# Reading a nanobody interface, substitution by substitution

The surface this nanobody (VHH) covers is a patch of strands and adjoining loops on a DUF2087 domain-containing protein from Mycoplasmatota. Every structure here, and every gain, loss or tie, is computed rather than measured.

Target sequence: MKFDISDDDFNAFLETYVLSRTPLKFKEVPAKEKRKYMMLCMIIHHIDPTKIYHEFELNDILKPMVDDYVMIRRYLVDYGFLNREIDGSKYWVDCDLTEYSKFNKA

Starting binder: QVQLVESGGGLVQPGGRLRLSCAASGFTEKLRLMQWYRQSPGTERELVAAISSSGNATDYGDSVKGRFTISRDNAKTTVYLEMNSLKPEDTATYYCSARYKSSRYWGRGTQVTVSS

The two are predicted to dock like this:
């Protein structure tokens, strides 16, 4: 993981930024990187690690979660959760989801 | 220098099976997505299957889904295509492909012929 994230850090993030966990929905994209990273760690569990996505399919997953889904899609790539083809046509999970299991709790 | 080499093609009866291999060499960076394409005379190349660098994410063309399986051995930098329940319509030259440094590279292809 990019940051050391304590249970207290995560609980504070949940209270401040998460509207709902089922379905997953966020109040806003956090400004600070550590909080933004926790948001990405939650979102990645909603993306099927066995599937290669066209961009529009991935957008349809992200749209219900956050207003600025294009920004979040870019962050998922930039932080190494997703990889993509050079032409941007295809995306897939490129991380070990078990590293982020604590962010997948109901 | 950089090279993709396919093997395992051949003549097989309908309902038969084949396993194709693609060995990658000379690439200094990990290949993100490796793909199998096929082409019959008079047609364009079509995607058969794709696999991510980790081997976890895959995609298949609709006509081969459920019959073909793509897999990857990153230790040997080799990608496989297991073809089951082969049909005459699967007759084609099969090409291994990947993007590397903004360019798409192709192997020479291996011929698969499904005929009684």
């Amino acid at each position: 993981m990019k940051f050391d994230i304590s249970d207290d850090d995560f609980n504070a993030f949940l209270e401040t930024y998460v509207l709902s966990r089922t379905p997953l929905k966020f109040k806003e994209v956090p400004a600070k990187e550590k909080r933004k990273y926790m948001m990405l760690c939650m979102i990645i569990h909603h993306i099927d690690p066995t599937k290669i996505y066209h961009e529009f399919e991935l957008n349809d997953i992200l749209k219900p979660m956050v207003d600025d889904y294009v920004m979040i899609r870019r962050y998922l790539v930039d932080y190494g959760f997703l990889n993509r083809e050079i032409d941007g046509s295809k995306y897939w999970v490129d991380c070990d989801l078990t590293e982020y299991s604590k962010f997948n709790k109901a | 220098q950089v090279q993709l080499v396919e093997s395992g093609g051949g003549l097989v009866q309908p309902g038969g099976r084949l396993r194709l291999s693609c060995a990658a060499s000379g690439f200094t960076e990990k290949l993100r997505l490796m793909q199998w394409y096929r082409q019959s005379p008079g047609t364009e190349r079509e995607l058969v299957a794709a696999i991510s660098s980790s081997g976890n994410a895959t995609d298949y063309g609709d006509s081969v889904k459920g019959r073909f399986t793509i897999s990857r051995d990153n230790a040997k930098t080799t990608v496989y295509l297991e073809m089951n329940s082969l049909k005459p319509e699967d007759t084609a030259t099969y090409y291994c492909s990947a993007r590397y440094k903004s360019s798409r590279y192709w192997g020479r292809g291996t011929q698969v012929t499904v005929s009684s």

Numbering is sequential along each chain, not an antibody scheme. Each variant is built on and compared with the current lead, initially the starting binder.

## p.Leu33Phe and p.Ser52Ile

Problem: True or false: these substitutions strengthen predicted binding.

Solution: False; it weakens. Binder Leu33 (CDR1) and Ser52 (CDR2) both rest against target Trp92, with Leu33 also meeting Glu85. The variant cannot be placed reliably; either larger side chain might crowd the tryptophan.

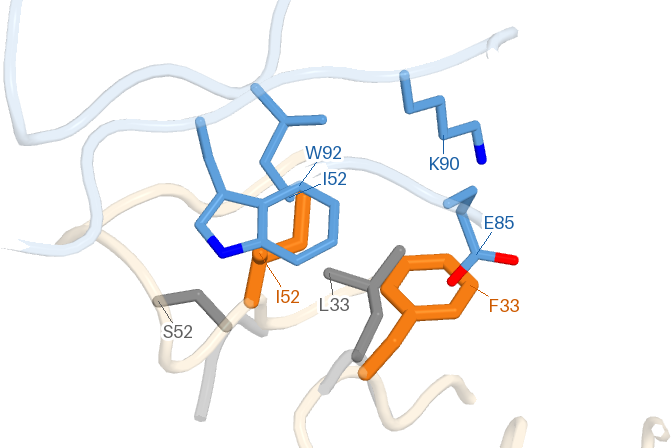
p.Leu33Phe and p.Ser52Ile overlaid on the lead's pose near target Glu85 and Trp92, with old side chains gray, new ones orange and target residues blue. Only one of the repeated predictions is pictured each time, with dashes for its possible hydrogen bonds; a bond that most other predictions lack is treated as absent in the text.

## p.Ser52Phe and p.Ser102Thr

Problem: Assume both are introduced. Is binding predicted to drop?

Solution: Yes, it is. Binder Ser52 adjoins target Trp92, while Ser102 (CDR3) only grazes target Ile86. No dependable pose emerges. Phenylalanine may be too bulky, but its effect is not isolated.

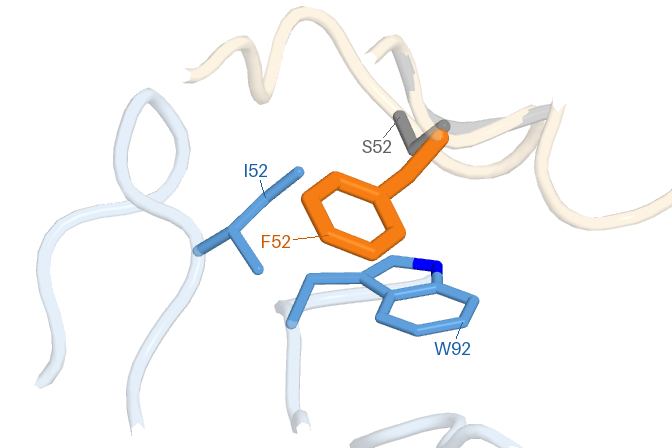
p.Ser52Phe overlaid on the lead's pose near target Ile52 and Trp92.

## p.Ser53Asn and p.Ala57Ser

Problem: Before these go on the order sheet, are they expected to hurt binding?

Solution: Yes, predicted binding suffers. In CDR2, Ser53 brushes target Asp94 and Ala57 leans on target Trp92. The new pose is uncertain. A hydroxyl may suit that ring less than alanine's methyl, though the asparagine could also be responsible.

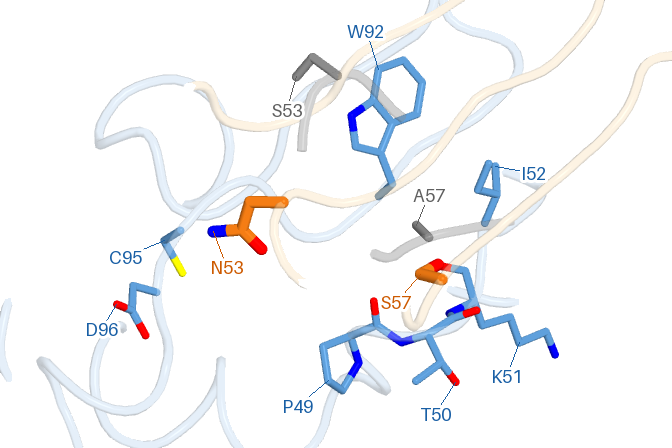
p.Ser53Asn and p.Ala57Ser with target Thr50, Ile52 and Trp92.

## p.Ala57Pro

Problem: What is the expected binding outcome relative to the current lead?

Solution: Likely impaired. Binder Ala57 touches target Trp92, and proline leaves no trustworthy pose. Its rigid ring may distort the backbone where neighboring binder Thr58 hydrogen-bonds to target Thr50.

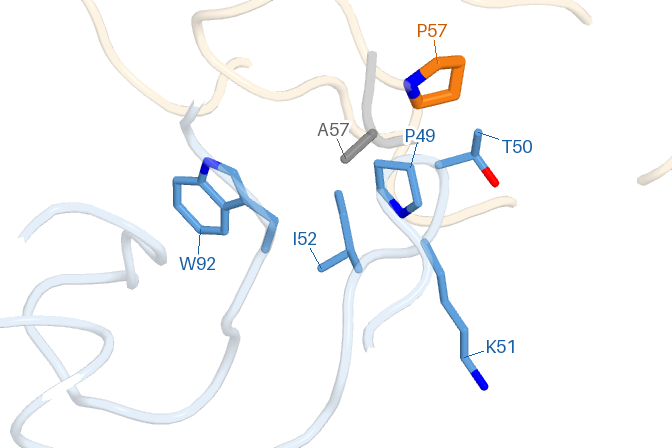
p.Ala57Pro overlaid on the lead's pose near target Thr50 and Trp92.

## p.Leu33Gln and p.Ser53Thr

Problem: If the binder carried both, would predicted binding get stronger?

Solution: No, it would weaken instead. Binder Leu33 lies against target Glu85 and Trp92, while Ser53 skims target Asp94. The variant's placement is unresolved. Polar glutamine may cover the tryptophan poorly, but threonine's share is unknown.

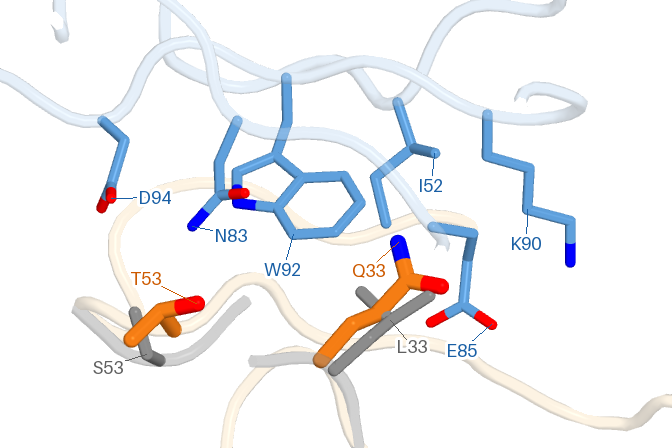
p.Leu33Gln and p.Ser53Thr overlaid on the lead's pose near target Glu85, Trp92 and Asp94.

## p.Ala50Gln and p.Asp59Asn

Problem: True or false: this pair strengthens predicted binding.

Solution: False; it gets weaker. Both CDR2 residues meet target Ile52, Ala50 only faintly. No convincing pose remains, and the added bulk cannot be separated from the lost charge.

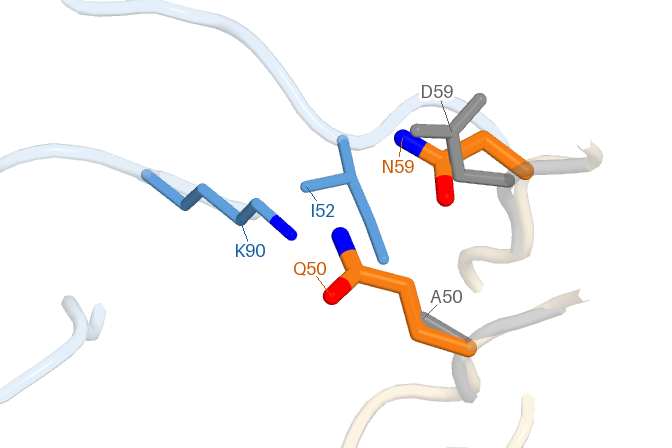
p.Ala50Gln and p.Asp59Asn overlaid on the lead's pose near target Ile52 and Lys90.

## p.Arg32Lys

Problem: Assume this substitution is made. Is binding predicted to drop?

Solution: No, it is predicted to stay level. Arg32 (CDR1) hydrogen-bonds to the backbone of target Arg84 and lies along Trp92. Lysine keeps the tryptophan contact and bonds to target Asn83 instead, so either long, positive side chain seems to serve. The lead keeps arginine.

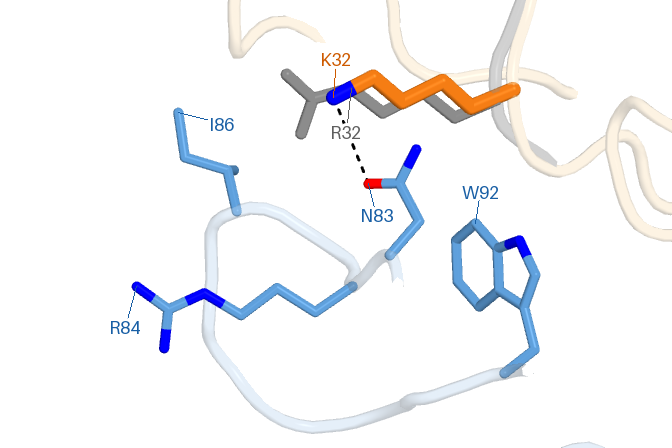
p.Arg32Lys with target Asn83, Arg84 and Trp92.

## p.Ser52Arg and p.Ser53Pro

Problem: Before ordering this pair, should we expect it to hurt binding?

Solution: Yes, modelled binding suffers. The binder's serines sit by target Trp92 and, marginally, Asp94. The variant finds no reliable position; arginine's size or proline's stiffness could be the cause.

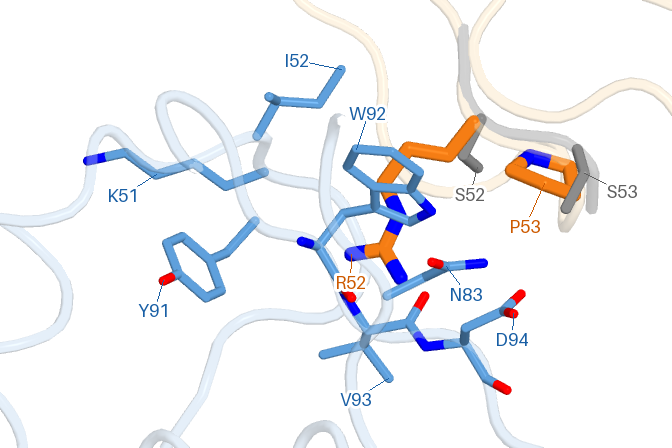
p.Ser52Arg and p.Ser53Pro overlaid on the lead's pose near target Trp92 and Asp94.

## p.Gln35Tyr

Problem: How is binding expected to compare with the current lead?

Solution: Likely much improved. Gln35 (CDR1) hardly reaches target Lys90, whereas tyrosine hydrogen-bonds to target Glu85. Binder Arg32 also gains contact with target Ile86, and binder Leu33 with Lys90. The rigid ring plausibly delivers its hydroxyl to the carboxylate and settles the loop. This variant becomes the current lead.

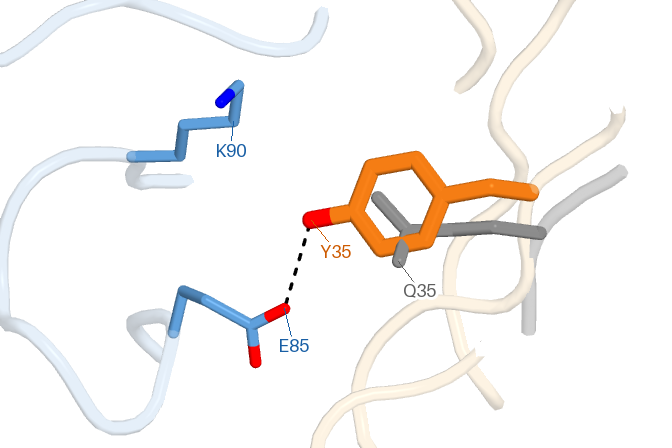
p.Gln35Tyr with target Glu85 and Lys90.

## p.Ala57Pro in the Tyr35 background

Problem: If the current lead carried this proline, would predicted binding get stronger?

Solution: No, it would weaken sharply. Binder Ala57 still meets target Trp92, and proline again leaves the pose uncertain. Tyr35 apparently cannot offset a disturbance in CDR2.

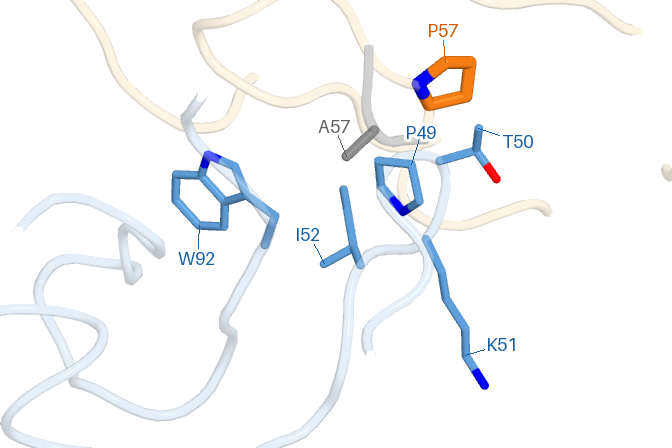
p.Ala57Pro overlaid on the lead's pose near target Thr50 and Trp92.

## p.Asp59Tyr

Problem: True or false: this substitution strengthens predicted binding.

Solution: False; it is essentially unchanged. Tyrosine rests on target Ile52 as aspartate does, suggesting that a negative charge is optional here. Binder Tyr35 and Arg99 gain contacts with target Lys90 and Asp87, respectively, without net benefit. Asp59 stays.

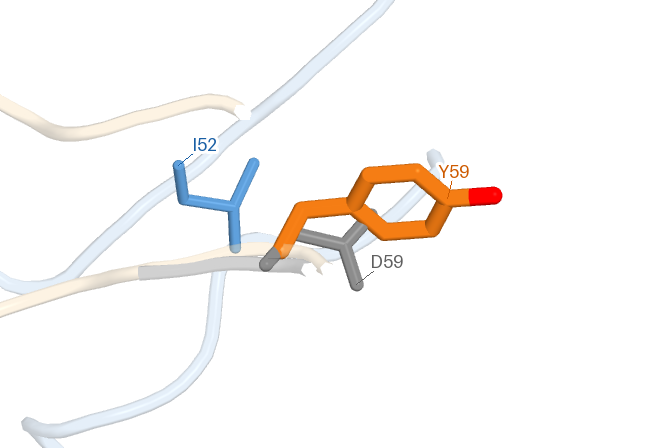
p.Asp59Tyr with target Ile52.

## p.Ile51Phe

Problem: Assume phenylalanine is introduced here. Is binding predicted to drop?

Solution: Yes, and steeply. Binder Ile51 (CDR2) only brushes target Ile52, yet the variant has no credible pose. So slight a contact does not explain the loss; the ring may disrupt the nanobody's own packing.

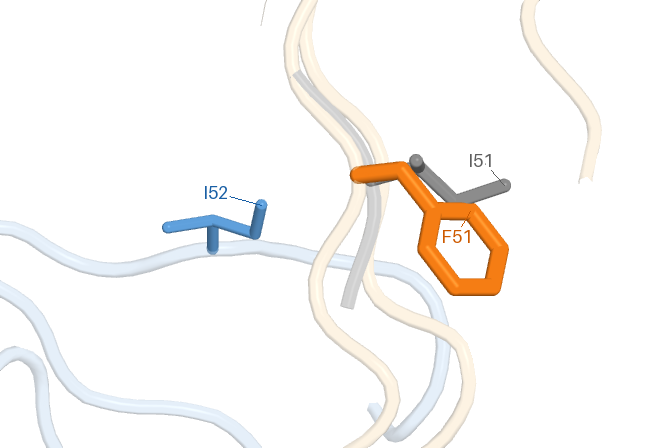
p.Ile51Phe overlaid on the lead's pose near target Ile52.

## p.Tyr35Ile and p.Tyr100Lys

Problem: Before these are ordered, are they expected to hurt binding?

Solution: Yes, predicted binding suffers badly. Binder Tyr35 bonds to target Glu85, while Tyr100 (CDR3) grazes target Ile86. The new placement is unreliable. Isoleucine's side chain cannot make that bond, a plausible cause, though lysine may contribute.

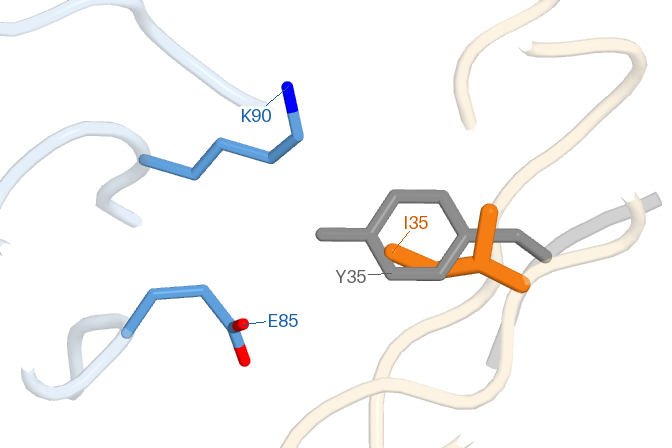
p.Tyr35Ile with target Glu85 and Lys90.

## p.Arg32Gly and p.Ser52Leu

Problem: What binding outcome is expected against the current lead?

Solution: Likely severely impaired. Glycine gives up binder Arg32's contacts with target Arg84, Ile86 and Trp92, while leucine keeps serine's contact with Trp92. Binder Ala57 shifts from Trp92 to target Thr50 and Ile52, and binder Asp59 gains a salt bridge to target Lys90. Losing arginine probably outweighs these gains, but neither substitution is tested alone.

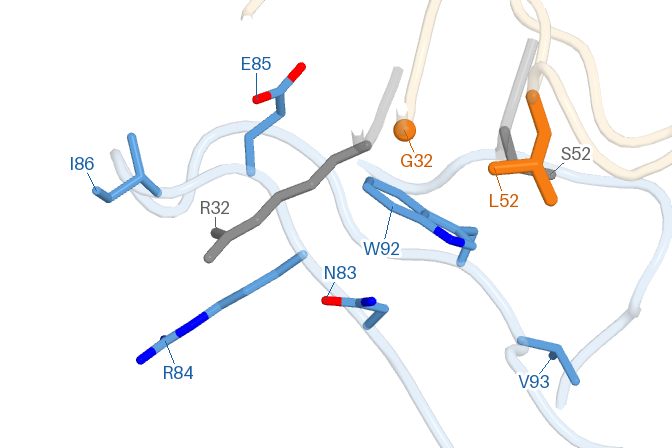
p.Arg32Gly and p.Ser52Leu with target Arg84, Ile86 and Trp92.

## p.Ile51Val and p.Ser54Lys

Problem: If the binder carried both, would predicted binding get stronger?

Solution: Yes, it would. Valine, like isoleucine, just skims target Ile52. Ser54 (CDR2) has no lasting target contact, but lysine lies against target Asp94, forming a salt bridge and a hydrogen bond to its backbone. Binder Asn56 gains bonds to the backbones of target Pro49 and Val93, and binder Ala57 reaches target Thr50. Charge pairing is an attractive explanation, although valine may help. Both substitutions enter the current lead.

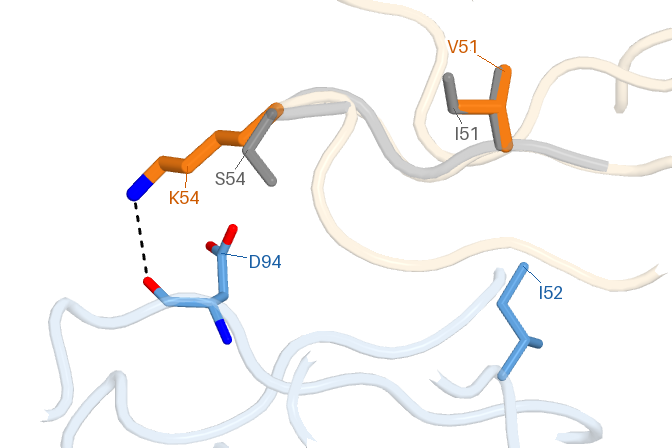
p.Ile51Val and p.Ser54Lys with target Ile52 and Asp94.

## p.Asp59Arg

Problem: True or false: this substitution strengthens predicted binding.

Solution: False; it gets far weaker. Binder Asp59 rests on target Ile52, and arginine yields no dependable pose. Since bulky tyrosine is tolerated, repulsion from nearby target Lys90 seems likelier than size alone.

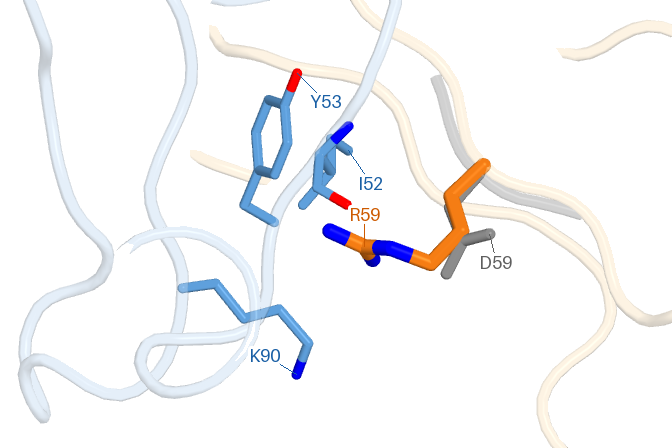
p.Asp59Arg overlaid on the lead's pose near target Ile52 and Lys90.

## What this target wants

The best design carries p.Gln35Tyr, p.Ile51Val and p.Ser54Lys. It is predicted to bind far better than the start, with a confidently modelled interface.

Final binder: QVQLVESGGGLVQPGGRLRLSCAASGFTEKLRLMYWYRQSPGTERELVAAVSSKGNATDYGDSVKGRFTISRDNAKTTVYLEMNSLKPEDTATYYCSARYKSSRYWGRGTQVTVSS

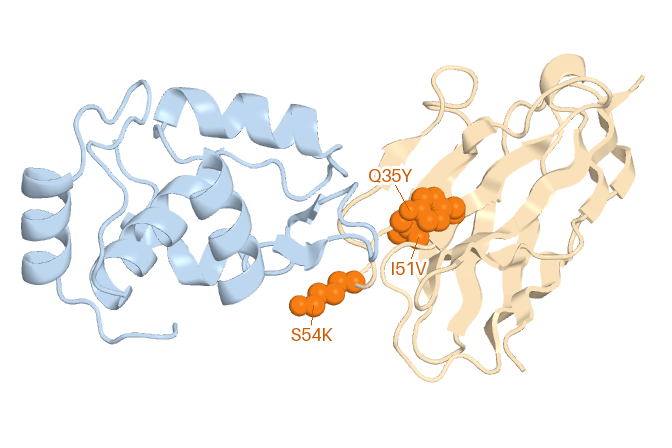
The final complex, with the target pale blue, the binder pale orange and side chains that differ from the start as orange spheres.

The predictions favor surrounding target Trp92 with a long, positive side chain at binder position 32, leucine at 33, and small Ser52 and Ala57. Around that center, they favor partners for the target's acids: Tyr35 for Glu85, Lys54 (tested only alongside Val51) for Asp94, and Arg99, which forms a salt bridge with Asp87. Binder Asn56 and Thr58 fasten CDR2 to the target's backbone, and position 59 accepts aspartate or tyrosine against target Ile52.

They disfavor proline at binder position 57, phenylalanine at 51 and arginine at 59. Enlarging binder Ser52, or replacing Leu33 or Ser53, also looks risky, though that evidence comes only from paired substitutions.